Antibody Fv design against an acyl carrier protein from Streptomycetaceae

Target sequence: MTEQQLTAYLVEFIADILDLPPGEVGTDVPLEYLGVDSATALVLVTCLSEYLRREVRPVEVFDHPSVQELAEHLAGPVSEGAGAA

Starting Fv: VH: QVQLVQSGAEVKKPGSSVKVSCKTSGGSLWDLIKNWVRQAPGQGPEWMGRVFLLIGKTNYAQKFQGRITITADKSTSTAYMELSSLTSEDTAIYYCAREVYEYYGRTLDYWGQGTLVTVSS VL: QSVLTQPPSASGTPGQRVTISCSGSSSNIGNYGVNWYQHLPGTAPKLLMSSDNERASGVPARFSGSKSGTSASLAISGLRSEDEADYYCASFQDGSRGFVFGGGTKLTVL

Numbering is sequential along each chain. The site spans the target's acidic E12, D16 and D19, nonpolar Y9, F13, I17 and V43, and nearby E50 and R53. Binding has not been measured here, and all structures and effects are computed predictions. Each candidate is compared with the baseline, the best design so far.

Heavy-chain L54F and N59L, both in CDR-H2, send computed binding down. L54 grazes target T46 and C47, while N59 hydrogen-bonds to target D19, which leucine cannot do. The candidate has no reliable pose, so its own contacts are unknown.

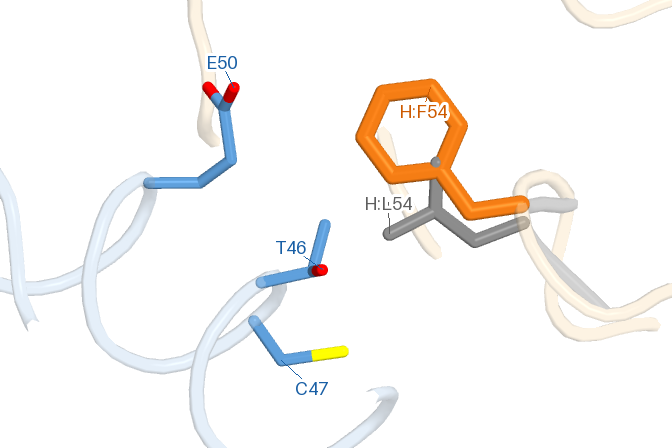
Heavy-chain L54F overlaid on the baseline pose near target T46, C47 and E50, with the old side chain gray, the new one orange and target residues blue. These views use one predicted model apiece and draw its polar contacts as dashes; only those that persist from model to model count as bonds in the text.

Heavy-chain W30R (CDR-H1) with light-chain R97H (CDR-L3) scores about level with the baseline, which stays. W30 packs against and hydrogen-bonds to target E50, whereas R30 only brushes T46. H97 loses the arginine's salt bridges to target E12 and D16. The pose shifts and heavy-chain I55 gains packing on target A39, perhaps compensating.

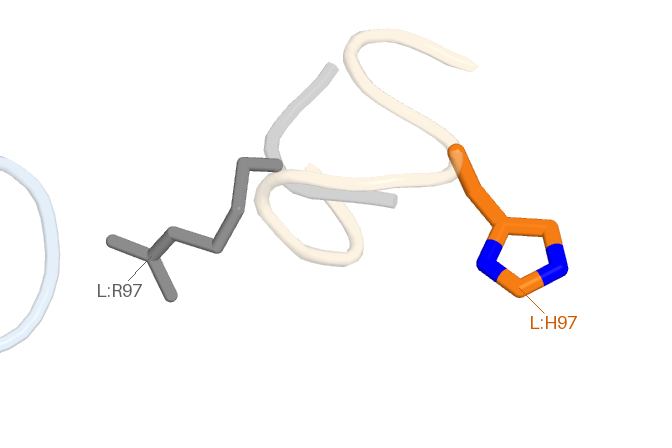
Light-chain R97H, with the old binder overlaid on the new pose and no target residue near enough to draw.

Heavy-chain S28D (CDR-H1) with light-chain R97I is a poorer predicted binder. S28 hydrogen-bonds to target R53, and isoleucine cannot reproduce the salt bridges of R97. Histidine also loses those bridges, so their loss is an incomplete explanation, and no dependable pose emerges to say more.

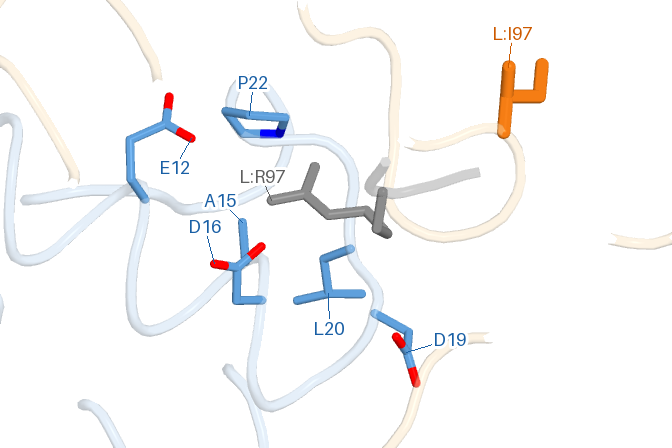
Light-chain R97I overlaid on the baseline pose near target E12, D16 and D19.

With heavy-chain L29P (CDR-H1) and F52Q (CDR-H2), the modelled interaction gets weaker. L29 packs against target R53, and F52 against I17. The new pose is uncertain, but proline may constrain the loop, and polar glutamine may suit isoleucine poorly.

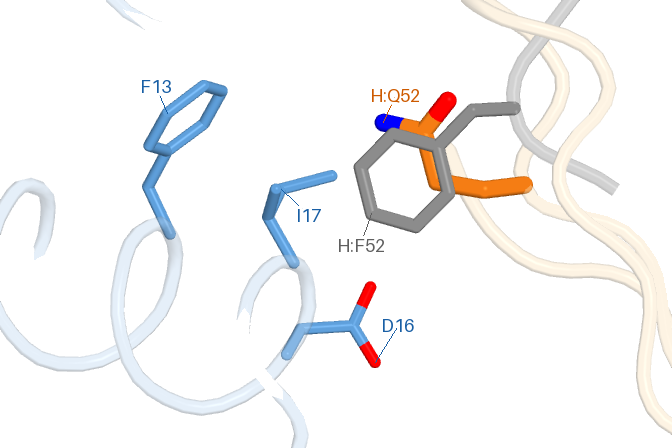
Heavy-chain F52Q near target F13, D16 and I17.

Heavy-chain W30I, together with Y101N and E102L in CDR-H3, scores above the baseline and replaces it. I30 gives up the contacts with target E50. Y101 packs on target Y9, F13 and D16 and hydrogen-bonds to D16, while N101 just reaches Y51. L102 grazes target Y9, where glutamate has no stable contact. The pose shifts, and heavy-chain L32, I55 and Y103 gain packing on target T46, A39 and Y51 respectively, while light-chain R97 loses its D16 bridge. The new packing, or less negative charge near an acidic target, may help, but no replacement is isolated.

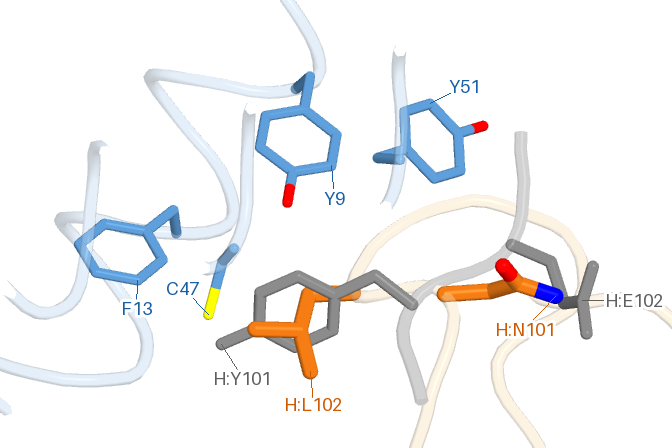
Heavy-chain Y101N and E102L near target Y9, F13, C47 and Y51, with the old binder overlaid on the new pose.

Heavy-chain V100E with N101Y, both in CDR-H3, is predicted to be harmful. Neither residue at 100 holds a contact. Tyrosine regains target Y9, F13 and the D16 hydrogen bond, and light-chain R97 bridges to D16 again. However, the pose moves, costing the new heavy-chain L32 and I55 packing and the N59 hydrogen bond. The added acid may be responsible.

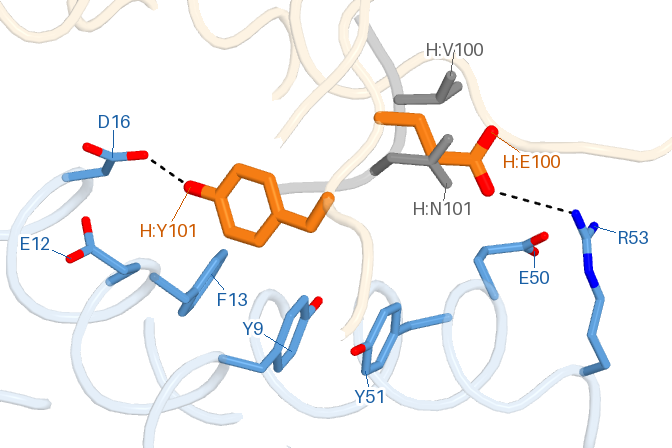
Heavy-chain V100E and N101Y near target Y9, F13, D16 and E50.

Computed binding drops sharply with heavy-chain L29S, D31S and F52L. The two CDR-H1 positions have no lasting contact before or after, leucine still packs on target I17, and light-chain R97 recovers its D16 bridge. These contacts do not explain the drop.

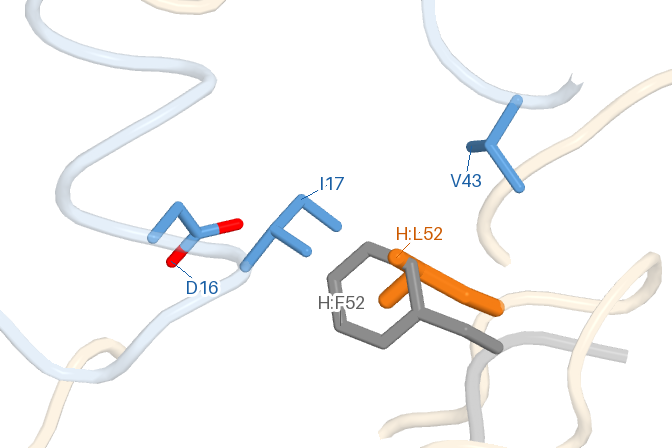
Heavy-chain F52L near target D16, I17 and V43.

Heavy-chain F52S with Y103E (CDR-H3) scores far below the baseline. F52 rests on target I17, and Y103 on A8, Y9 and Y51. No trustworthy pose results. Trading these rings for a small polar group and an acid plausibly strips away nonpolar packing.

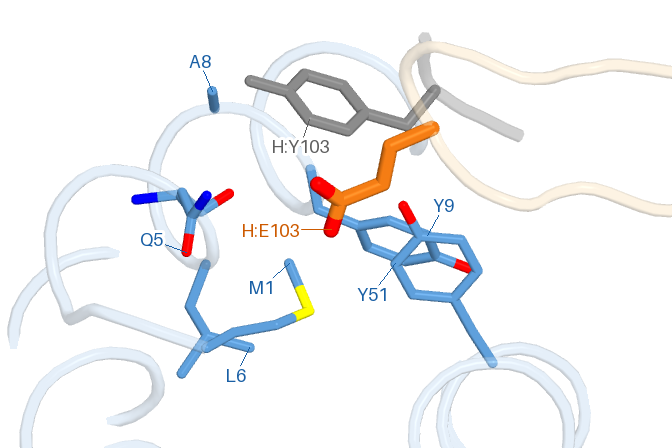
Heavy-chain Y103E overlaid on the baseline pose near target Q5, A8, Y9 and Y51.

Heavy-chain L32I (CDR-H1) with I55F (CDR-H2) is a much poorer predicted binder. L32 lies against target T46 and C47, and I55 against I17 and A39. The model cannot place the candidate reliably. Both positions stay hydrophobic, suggesting that branching or bulk matters.

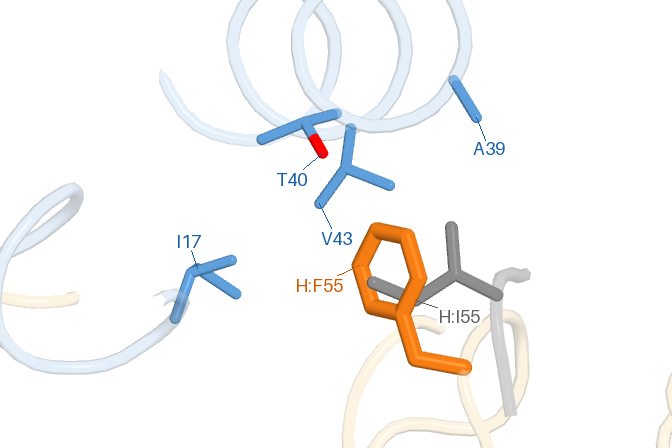
Heavy-chain I55F near target I17, A39, T40 and V43.

Heavy-chain R50G (CDR-H2), with R98K and R106K in CDR-H3, makes the modelled interaction much weaker. R50 forms a salt bridge with target D16, R106 bridges to E12 and D16, and R98 has no stable contact. The resulting pose is unresolved. Glycine removes a charge, and lysine keeps one but lacks arginine's broad hydrogen-bonding group; either could matter.

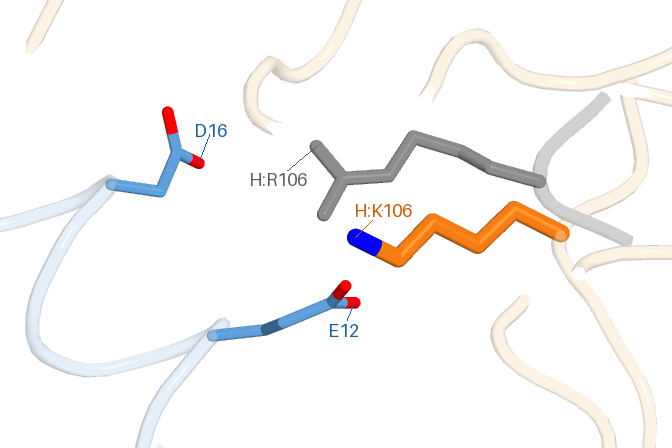
Heavy-chain R106K near target E12 and D16.

Heavy-chain L32G with K57Y (CDR-H2) is predicted to be very harmful. K57 bridges to target D19, packs on I17 and hydrogen-bonds to the D16 backbone. Tyrosine lacks its charge, and glycine has no side chain to cover target T46 and C47. Without a credible pose, these remain possible causes.

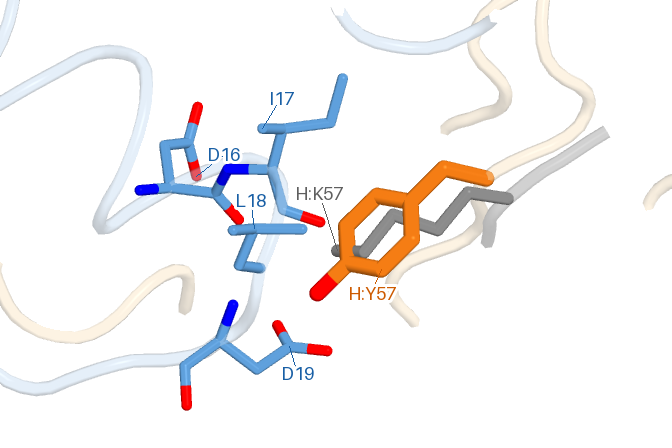
Heavy-chain K57Y overlaid on the baseline pose near target D16, I17, L18 and D19.

For heavy-chain I30E with L102V, computed binding goes down. E30 gains packing on target T46, the light touch at 102 moves from target Y9 to Y51, and light-chain R97 regains its D16 bridge. The contacts offer no clear cause, though the extra negative charge may be unfavorable.

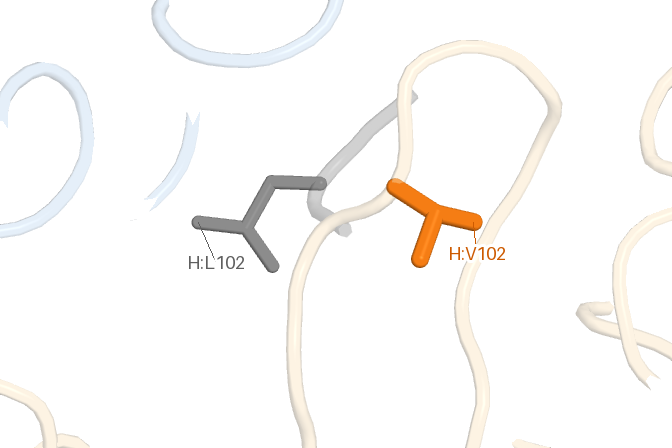
Heavy-chain L102V, with the old binder overlaid on the new pose and no target residue within drawing range.

Heavy-chain I55F with Y103V scores well below the baseline. No convincing pose is found. Valine may be too short to span target A8, Y9 and Y51, and phenylalanine too bulky beside I17 and A39. Both candidates carrying I55F fare badly, though neither tests it alone.

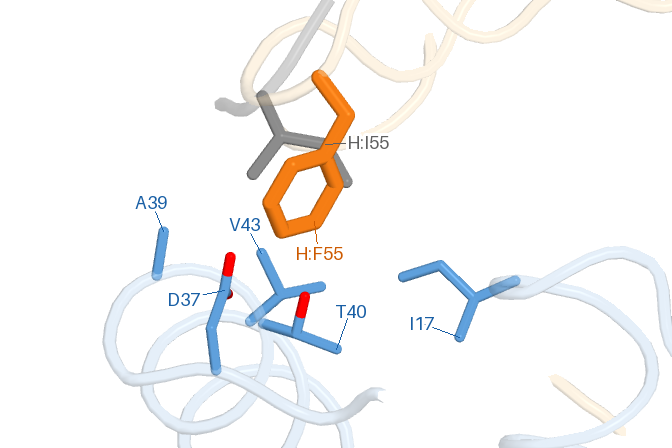
Heavy-chain I55F near target I17, D37, A39 and V43.

Heavy-chain N59T with light-chain Y32K (CDR-L1) weakens the modelled interaction. T59 loses the hydrogen bond to target D19 and only skims D16. K32 trades tyrosine's packing and hydrogen bond with target E12 for a salt bridge, and heavy-chain F52 gains target V43. An added charge pair apparently does not guarantee a gain.

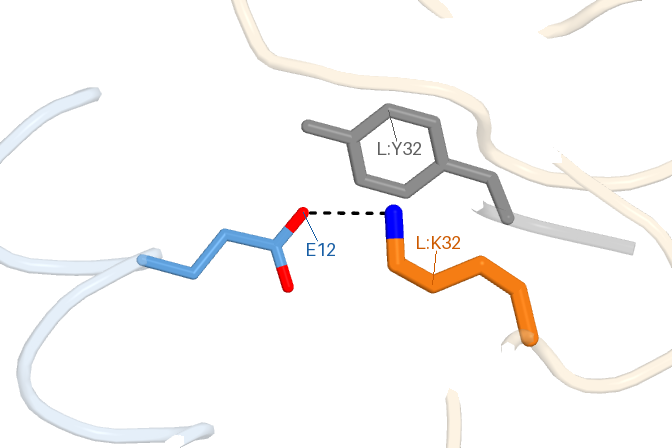
Light-chain Y32K beside target E12.

Heavy-chain S28P with N101Y is predicted to be helpful and becomes the baseline. Neither residue at 28 keeps a contact. Y101 replaces a slight touch on target Y51 with packing on Y9, E12, F13 and D16 and a hydrogen bond to D16. Heavy-chain N59 and light-chain Y32 lose their hydrogen bonds, and heavy-chain Y103 its packing on target Y51. The ring's broad contact may outweigh these losses, but N101Y scores lower when paired with V100E, so the accompanying replacement seems to matter.

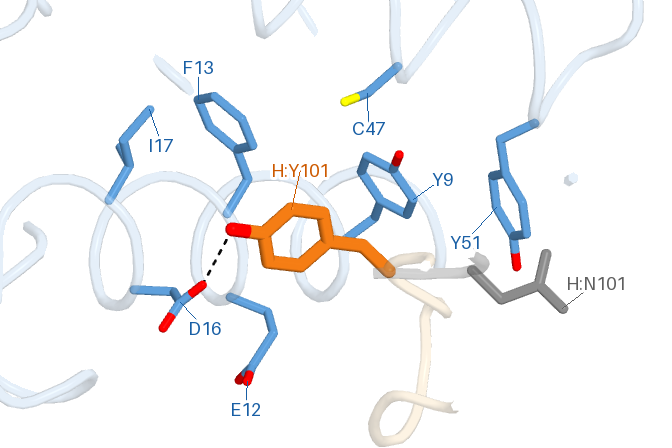
Heavy-chain N101Y near target Y9, E12, F13 and D16.

With heavy-chain D31S and light-chain D52N (CDR-L2), computed binding falls steeply. Neither aspartate holds a target contact, nor does N52. S31 grazes target C47, and light-chain R97 regains its D16 bridge. The contacts leave the loss unexplained, but both candidates with D31S score far lower, hinting at a role in loop shape.

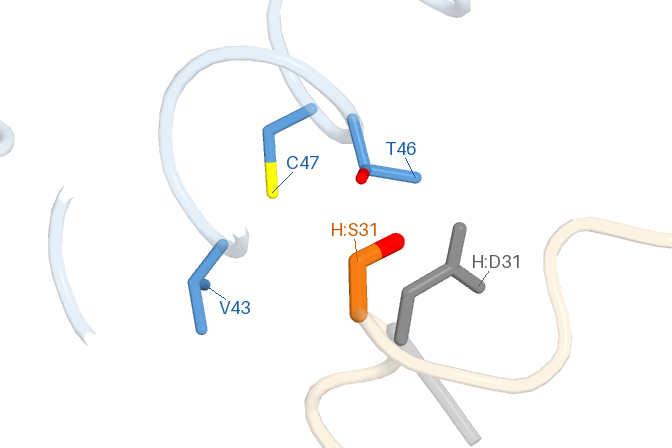
Heavy-chain D31S near target V43, T46 and C47.

The best design carries heavy-chain S28P, W30I and E102L, with Y101 restored. It is a much better predicted binder than the start, and its interface is modelled with moderate confidence.

Final Fv: VH: QVQLVQSGAEVKKPGSSVKVSCKTSGGPLIDLIKNWVRQAPGQGPEWMGRVFLLIGKTNYAQKFQGRITITADKSTSTAYMELSSLTSEDTAIYYCAREVYLYYGRTLDYWGQGTLVTVSS VL: QSVLTQPPSASGTPGQRVTISCSGSSSNIGNYGVNWYQHLPGTAPKLLMSSDNERASGVPARFSGSKSGTSASLAISGLRSEDEADYYCASFQDGSRGFVFGGGTKLTVL

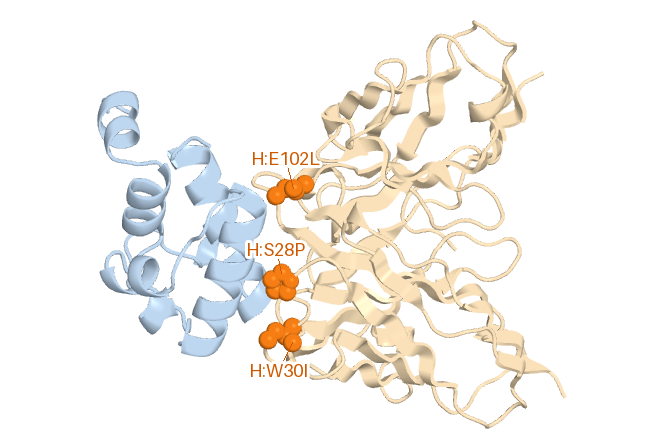
The final complex, with the target pale blue, the binder pale orange and side chains that differ from the start as orange spheres.

The predictions favor positive heavy-chain side chains facing the target's acids: R50 at D16, R106 at E12 and D16, K57 at D19 and, in the final model, R98 at E50. They favor nonpolar heavy-chain F52, L54 and I55 over target I17, V43 and A39. Tyrosines suit heavy-chain 101, which covers target Y9 and F13 and hydrogen-bonds to D16, and 103, which packs on target Q5 and makes a backbone hydrogen bond to Y51.

Since every replacement is tested in combination, the cautions are tentative. The predictions disfavor added acids in CDR-H1 or CDR-H3, shrinking heavy-chain F52 or Y103, enlarging I55, altering D31 or L32, and disturbing the basic residues of the heavy chain. Removing acids indiscriminately is not favored either, and the salt bridge from light-chain R97 to target D16 appears dispensable.